# A minibinder against a DUF3558 family protein

The target is a DUF3558 family protein from Rhodococcus gannanensis.

Target sequence: MVAGFVFTSVLLVGCGTETVSGEAVGAPESASAGSGPFDGCVGIPDEALAAAGLDPTKKAPDEESGTLGWTICTVEGDGVYLMIAGTDMTLDGVRADSLTIDHRDVEVAGRLAVQHRRLYDTVEESCILAFGSAQGVTMLRLDAKLSNSDPGDLCLSLSDRAVGLVPYLPS

Starting binder: MKLRKIRTKGPAEVLLDEETGIIYIYYLQKEYKAYLDDDGKIYPEEDTDLPEETFKKSAEKVLEALK

Backbone model:
């Protein structure tokens, strides 16, 4: 008597119960599964960028850098650009890079950073802070715009801007 | 060697050696080369992994600076 395809109820069970047990949205996003270098366009809140004197509506990711294992975000400010770069280097690798000069260990918001410049920055129009982490190195590079004829001390300016950004960098 | 810094926007930094026509492109802490020939054309070095768009943008800035 039980010609047994009462499995029509199976179709309804598949639809009804799974929707309620939908994913708890407190779980980490997909980025946790295979995280690449730090992405400053995503990992730093807009209000932190604004507090650092940058315009969060003027973020520009570099689409080419990923093919070389870097993640780059450039954010425009008043008379400056801030480049936020993530890569899988070490701080010792930064110190040993022959294309950089004037390496100096400094502390920003309680974290060790390597302040440096590029070898060919002959007019001191930029400054770089490199931070080490388990994920690699995060670099903050502040550049003066050409329209900014008197940018002041870019390394001091960068350190001041970085105080509110450091809490969001990998550690 | 007579290096001239070429004005660029973005992460790449570009220098022209005015004696040899060698162009140094510093991108993501790597040095890449390109060459300016007598016809005013710019070629990347062979077997480069410099992204094509980064090369094109850098070469445009060199040509712009030479005008």
């Amino acid at each position: 008597m039980v010609a047994g395809f009462v499995f029509t109820s199976v179709l309804l069970v598949g639809c009804g119960t799974e929707t309620v047990s939908g994913e708890a949205v407190g779980a980490p996003e997909s980025a946790s599964a295979g995280s690449g270098p730090f992405d400053g366009c995503v990992g730093i809140p807009d209000e932190a960028l604004a507090a650092a004197g940058l315009d969060p509506t003027k973020k520009a990711p570099d689409e080419e850098s990923g093919t070389l294992g870097w993640t780059i975000c450039t954010v425009e400010g008043d008379g400056v650009y801030l480049m936020i770069a993530g890569t899988d280097m070490t701080l010792d690798g930064v110190r040993a890079d022959s294309l950089t000069i004037d390496h100096r260990d400094v502390e920003v918001a309680g974290r060790l950073a390597v302040q440096h410049r590029r070898l060919y920055d002959t007019v001191e129009e930029s400054c770089i802070l490199a931070f080490g982490s388990a994920q690699g190195v995060t670099m903050l590079r502040l550049d003066a715009k050409l329209s900014n004829s008197d940018p002041g001390d870019l390394c001091l300016s960068l350190s001041d801007r970085a105080v509110g950004l450091v809490p969001y960098l990998p550690s | 060697m007579k290096l001239r810094k070429i004005r660029t926007k973005g992460p790449a930094e570009v220098l022209l050696d005015e004696e040899t026509g060698i162009i140094y492109i510093y991108y993501l802490q790597k040095e890449y080369k390109a060459y300016l020939d007598d016809d005013g054309k710019i070629y990347p070095e062979e077997d480069t992994d410099l992204p094509e768009e980064t090369f094109k943008k850098s070469a445009e800035k060199v040509l712009e600076a030479l005008k």

All structures and binding outcomes here are predicted by computation, and none has been measured.

## The binder's central strands and the target's Trp70

Round 1 tries K5I+Y26M+Q29N. The binder's Lys5 forms a salt bridge with the target's Glu125, Tyr26 rests on Leu99 and Tyr120, and Gln29 lies against Trp70, Met89 and Met139. The swaps are predicted to be harmless but no help, so the starting design stays. In a shifted pose, Ile5 meets the target's Tyr120 and Asp121, Met26 keeps only Leu99, and Asn29 hydrogen-bonds to Asp97 and Arg118. Gains and losses may cancel.

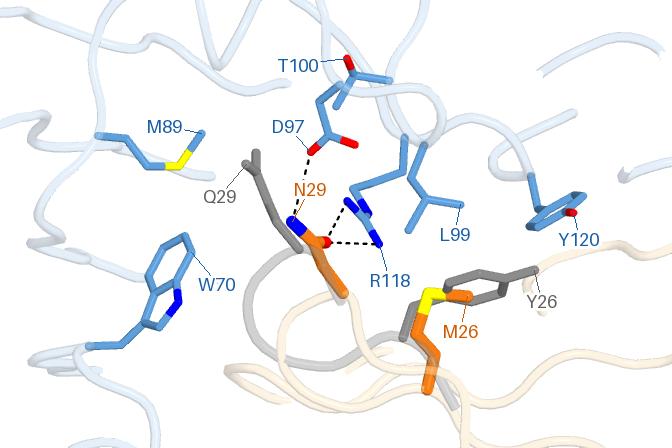
Q29N and Y26M near the target's Trp70, Asp97, Leu99 and Tyr120, with old side chains gray, new ones orange and target residues blue. Only one of the repeated predictions is pictured each time, with dashes for its possible hydrogen bonds; a bond that most other predictions lack is treated as absent in the text.

Round 2 makes one swap, K30R, at a binder lysine that grazes the target's Leu99. The predicted effect is positive, and this becomes the best design so far. Arg30 only brushes the target's Leu68 and Leu99, which explains little. The benefit may be indirect, since the binder's Lys5 gains a salt bridge to Asp121 and its Arg7 one to Glu125.

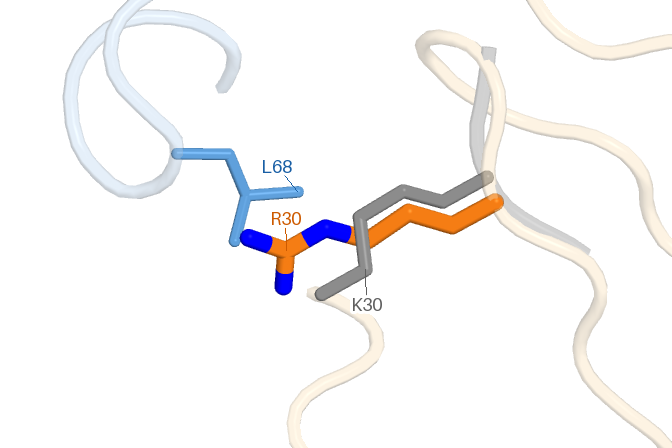
K30R beside the target's Leu68.

In round 3, L3D+L28M+Y32I replaces the binder's Leu28, seated against the target's Ser65, Leu68 and Trp70, along with Leu3 and Tyr32, which skim Tyr120 and Leu68 respectively. The set is predicted to weaken binding greatly and is dropped. No reliable bound arrangement emerges, so there are no new contacts to interpret.

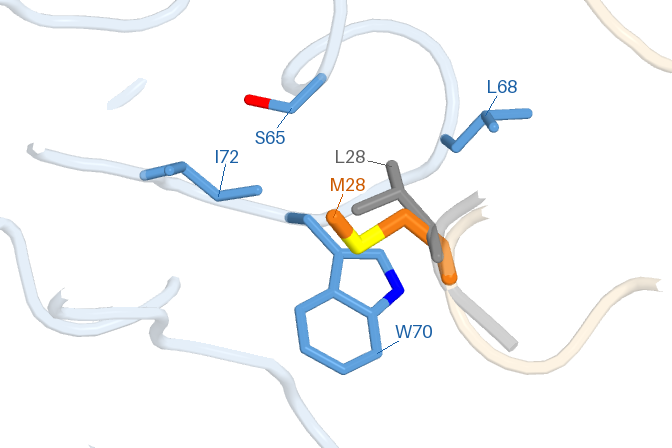
L28M with the target's Ser65, Leu68, Trp70 and Ile72.

Round 4 tests E13D+L28A+Q29N. The binder's Glu13 lies on the target's Arg118 and Tyr120, close to the like-charged Asp121. Leu28 touches Ser65, Leu68 and Trp70, while Gln29 contacts Trp70 and Met89 and hydrogen-bonds to Asp97. Together the swaps are predicted to strengthen binding, and all are kept. Asp13 forms salt bridges with the target's Arg118 and Arg141, Asn29 stays on Trp70, and Ala28 adds a backbone hydrogen bond to Trp70. The binder's Arg30 now bonds to the backbone of Leu68. Shorter side chains may let the loop settle closer, though no swap can be credited alone.

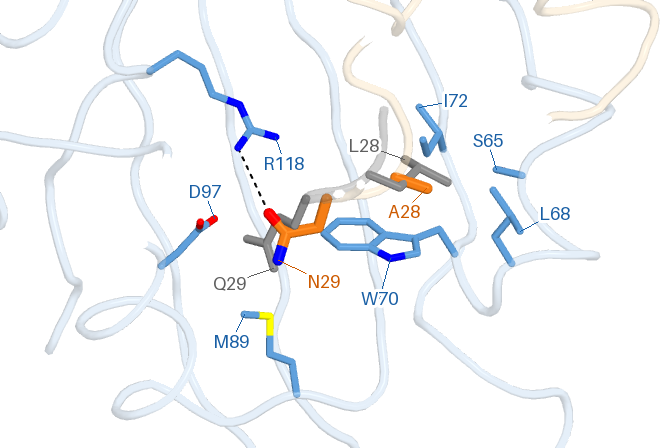
Q29N and L28A near the target's Leu68, Trp70, Met89 and Asp97.

## Around the target's acidic stretch and Leu68

Round 5 brings P11A+Y26F+E52P. The binder's Pro11 sits on the target's Asp62 and Ile72, Tyr26 touches Leu99 and Tyr120, and Glu52 has no lasting partner. This combination is predicted to be helpful and is carried forward. Ala11 keeps both of proline's contacts, Phe26 lies against the target's Arg118 and Tyr120, and Pro52 grazes Glu64. Removing a negative charge near this acidic stretch could contribute, as could the ring's new fit.

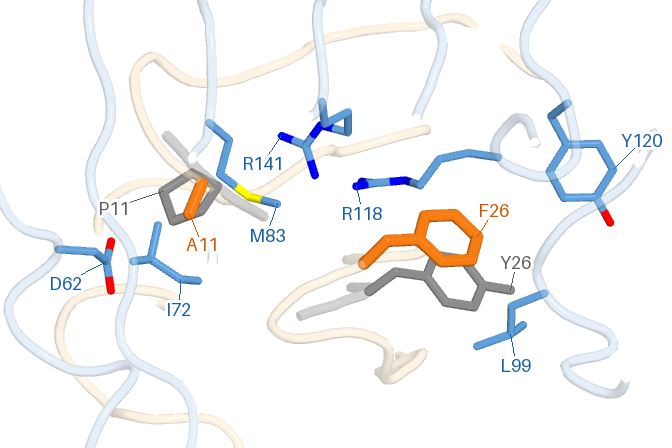
P11A and Y26F near the target's Asp62, Ile72, Arg118 and Tyr120.

Round 6 pairs D47G+E53K. The binder's Asp47 makes no consistent contact, while Glu53 leans on the target's Glu64 and shares a backbone hydrogen bond with it. Binding is predicted to strengthen, and both swaps join the best design so far. Lys53 preserves those contacts and adds a salt bridge to the target's Glu63, while Gly47 stays clear of the interface. Charge complementarity is the likely reason, although the lysine is not tested alone.

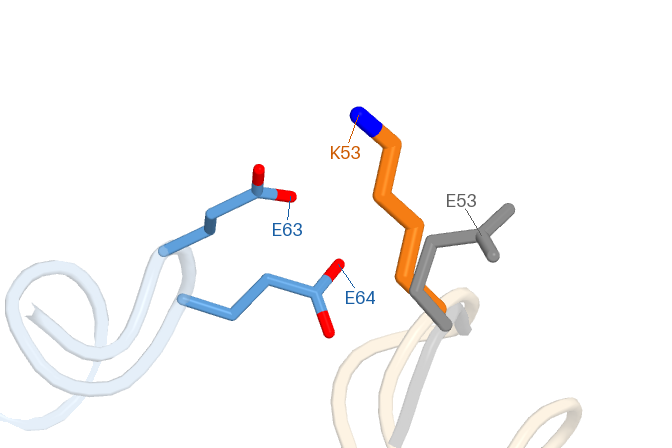
E53K beside the target's Glu63 and Glu64.

Round 7 applies G10A+R30N. The binder's Gly10 lightly touches the target's Thr74 and Arg141, and Arg30 lies along Leu68, hydrogen-bonding to its backbone. The predicted effect is negative, so neither swap stays. Ala10 adds no contact, and Asn30 hardly reaches the target's Leu68. Asparagine is probably too short to supply arginine's bond, but the lost glycine may also matter.

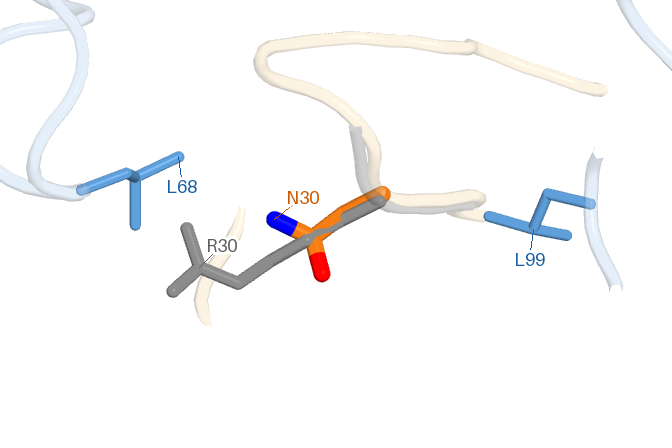
R30N with the target's Leu68 and Leu99.

## The binder's first hairpin and its neighbors

In round 8 the swaps are K5G+D13Y. The binder's Lys5 pairs with the target's Asp121 and rests on Leu146. Asp13, no longer holding its arginine salt bridges, sits near the like charge of Asp121. The pair is predicted to be very harmful and is discarded. Tyr13 makes new contacts, including hydrogen bonds to the target's Asp121 and Glu125, but Gly5 loses the salt bridge and nearly all packing. That loss may outweigh the gains, and glycine can also destabilize a strand.

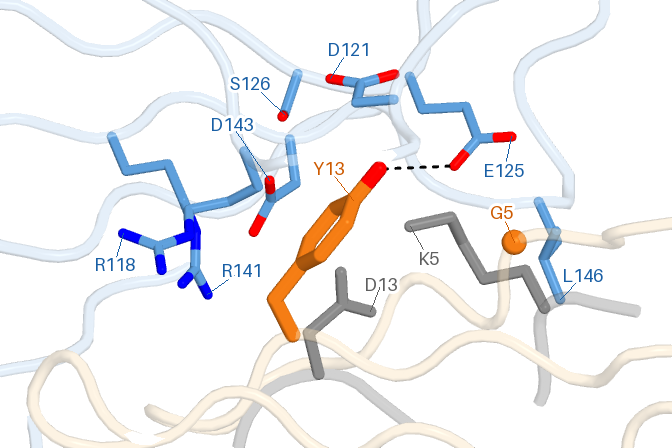
D13Y and K5G near the target's Arg118, Asp121, Glu125 and Leu146.

Round 9, K5M+P51A, changes the same lysine and the binder's Pro51, which nestles against the target's Glu64 and Leu68. Here the predicted effect is strongly negative, and the variant is set aside. Met5 cannot form the salt bridge, Ala51 has no stable contact, and the binder's Ala28 loses its backbone bond to Trp70. Either swap could be responsible. Replacing Lys5 was tolerated in round 1, but that was with different companion swaps and before its bridge to Asp121 had formed.

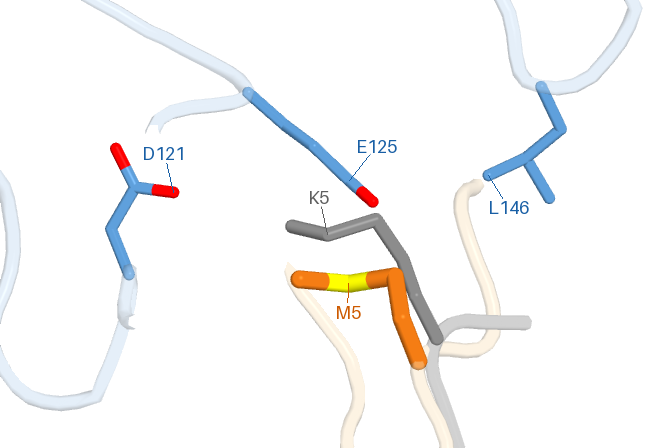
K5M near the target's Asp121, Glu125 and Leu146.

Round 10 combines A11G+R30V+Y32M. The binder's Ala11 contacts the target's Asp62 and Ile72, Arg30 bonds to the Leu68 backbone, and Tyr32 just reaches Leu68. These swaps are predicted to weaken binding severely, and none is retained. The binder finds no dependable docking position. Losing alanine's methyl and arginine's hydrogen bond together is a plausible cause, but there are no contacts to confirm it.

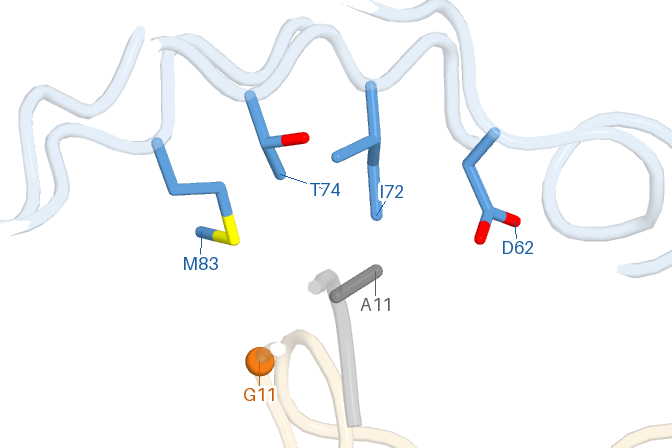
A11G, overlaid on the earlier design's pose, near the target's Asp62 and Ile72.

Next, round 11 tries L3E+I6V+P51N. The binder's Leu3 now rests on the target's Tyr120, Ile6 skims Leu146, and Pro51 touches Glu64 and Leu68. A large negative effect is predicted, leaving the best design so far unchanged. Glu3 scarcely meets the target's Tyr120, Val6 behaves like isoleucine, and Asn51 keeps Glu64 but loses Leu68. Polar side chains probably suit these two hydrophobic contacts poorly.

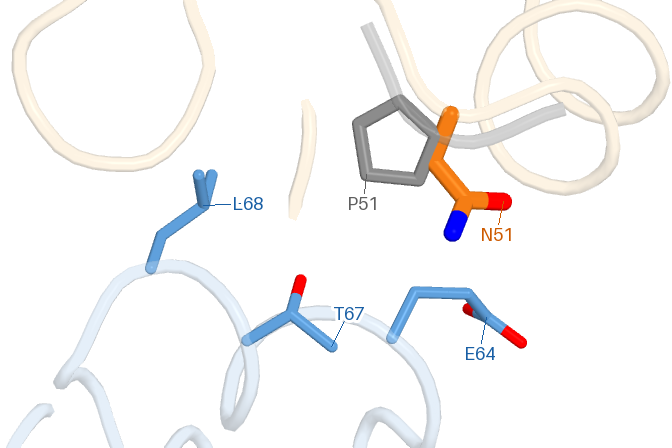
P51N with the target's Glu64, Thr67 and Leu68.

## The binder's loops

Round 12 introduces T8D+A11D+N29Y. The binder's Thr8 hydrogen-bonds to the backbone of the target's Ala144, Ala11 sits on Asp62 and Ile72, and Asn29 touches Trp70 and bonds to Asp97. The trio is predicted to be harmful and is not kept. Asp8 shifts to the target's Lys145 and Leu146, and Tyr29 trades the Asp97 bond for one to His116, with added packing. Asp11 loses its packing and faces the target's Asp62, so repulsion is a likely contributor.

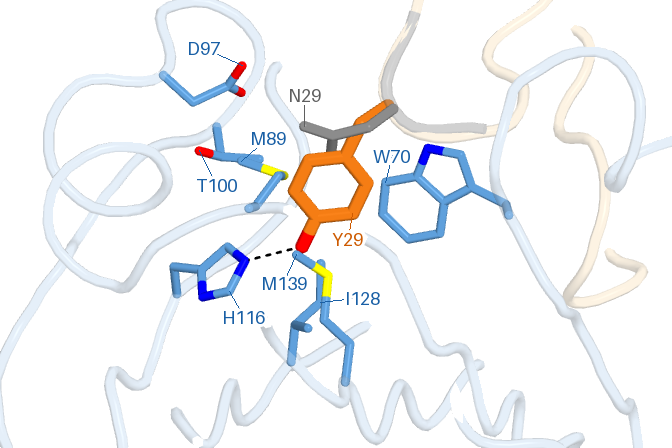
N29Y among the target's Trp70, Asp97, Thr100, His116 and Met139.

Round 13 tests Y27K+A28I+D49I. The binder's Tyr27 lies across the target's Asp62, Ser65 and Leu68, hydrogen-bonding to the first two. Ala28 touches Leu68 and holds the backbone bond to Trp70, and Asp49 grazes Leu68. Binding is predicted to weaken sharply, so the swaps are abandoned. Lys27 gains a salt bridge to the target's Asp62 but loses Ser65, Ile28 moves its backbone bond to Arg118, and Ile49 finds no partner. One ion pair may be poor compensation for a well-fitted ring and closely seated loop.

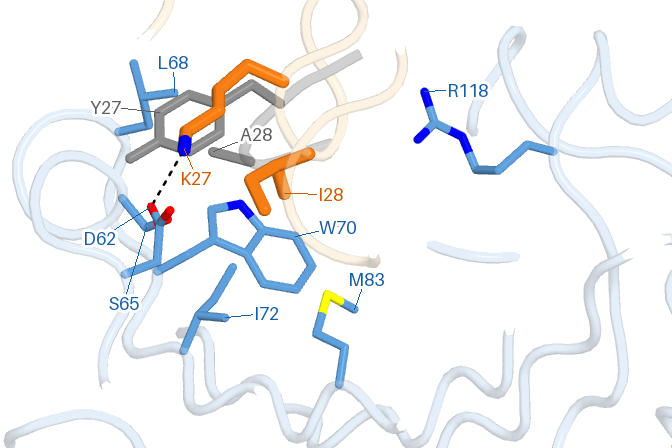
Y27K and A28I near the target's Asp62, Ser65, Leu68, Trp70 and Arg118.

Round 14 makes the single swap G10Y, where the binder only brushes the target's Thr74 and Arg141. It is predicted to be harmful, and glycine stays. Tyr10 merely grazes Thr74, while the binder's Phe26 loses the target's Arg118, as it did with Ala10 in round 7. This loop may need a backbone shape that glycine adopts most easily.

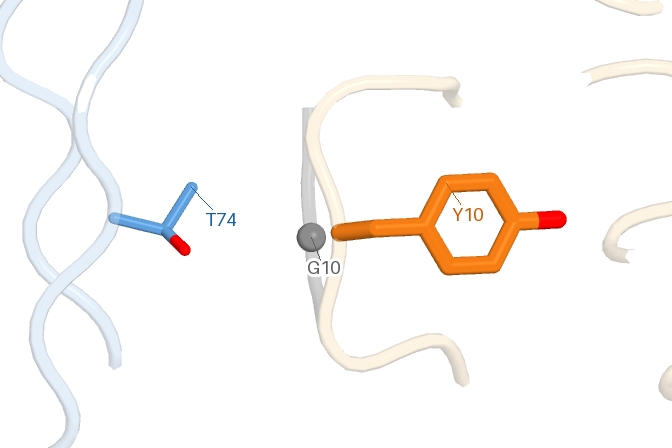
G10Y beside the target's Thr74.

In round 15, P51E alone replaces the binder proline that touches the target's Glu64 and Leu68. The predicted effect is negative, and the swap is dropped. Glu51 gains a hydrogen bond to the target's Thr67 but brings its charge near Glu64. All three replacements of Pro51 lose both the Leu68 contact and the bond between the binder's Ala28 and the target's Trp70, suggesting that proline helps seat the neighboring loop.

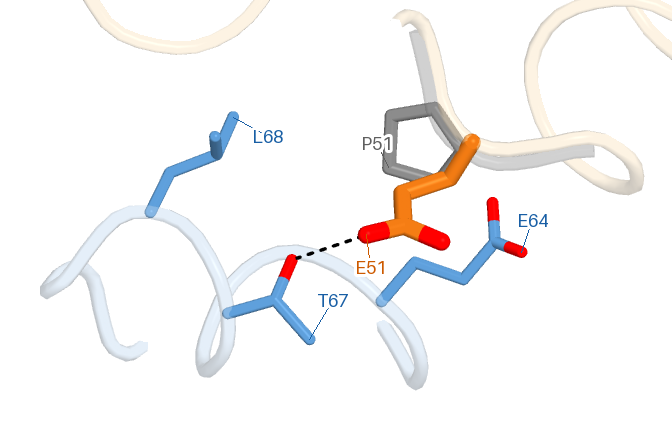
P51E with the target's Glu64, Thr67 and Leu68.

Round 16 tries T8V+R30Y+K53R. The binder's Thr8 and Arg30 bond to the target's backbone at Ala144 and Leu68 respectively, and Lys53 engages Glu63 and Glu64. The set is predicted to be very harmful and is not adopted. Arg53 reproduces lysine's contacts, whereas Val8 loses touch and Tyr30 rests on the target's Leu68 without bonding. The two missing hydrogen bonds are the likelier cause.

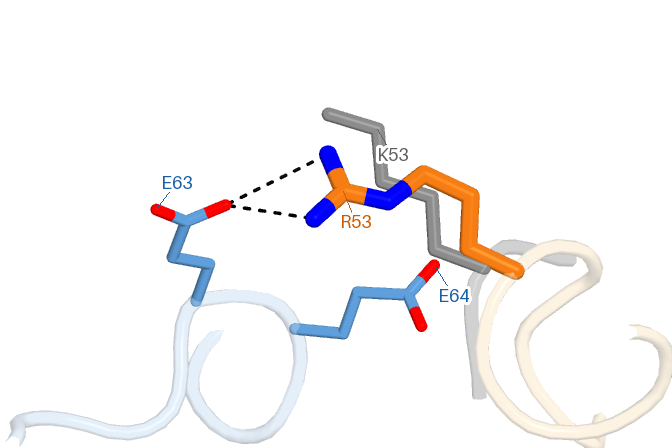
K53R beside the target's Glu63 and Glu64.

## The whole interface

The best design overall comes from round 6 and carries P11A+E13D+Y26F+L28A+Q29N+K30R+D47G+E52P+E53K. It is predicted to bind far more strongly than the starting design, with a confidently modelled interface.

Final binder: MKLRKIRTKGAADVLLDEETGIIYIFYANREYKAYLDDDGKIYPEEGTDLPPKTFKKSAEKVLEALK

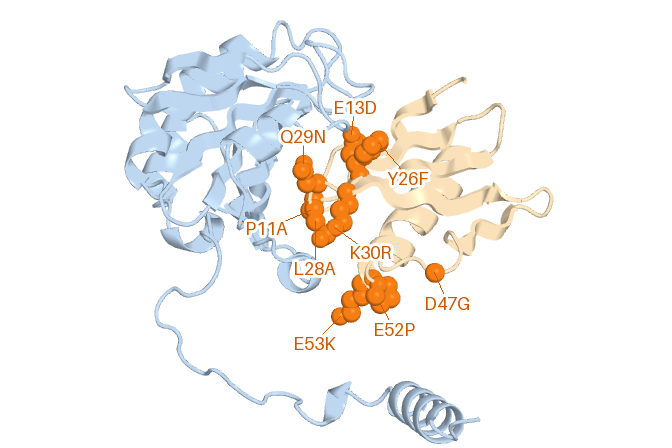
The final complex, with the target pale blue, the binder pale orange and side chains that differ from the start as orange spheres.

The predictions favor a binder centered on the target's Leu68 and Trp70. Tyrosine at binder position 27 offers both a ring and hydrogen bonding, a small residue at 28 accompanies the backbone bond to Trp70, and asparagine at 29 reaches Asp97. Arginine at 30 and proline at 51 both hold Leu68. These two, with glycine at 10, are the choices supported by single swaps.

At the edges, where the evidence comes from combined swaps, the predictions favor positive charges at binder positions 5 and 53, facing the target's Asp121 and Glu63. They also favor hydrophobic side chains at 3 and 26 against Tyr120, threonine at 8 for the Ala144 backbone, and a compact nonpolar residue at 11 against Ile72. The things to avoid are acidic residues at binder positions 3, 11 and 51, added bulk at 10, and new contacts bought at the cost of established bonds to the target's backbone.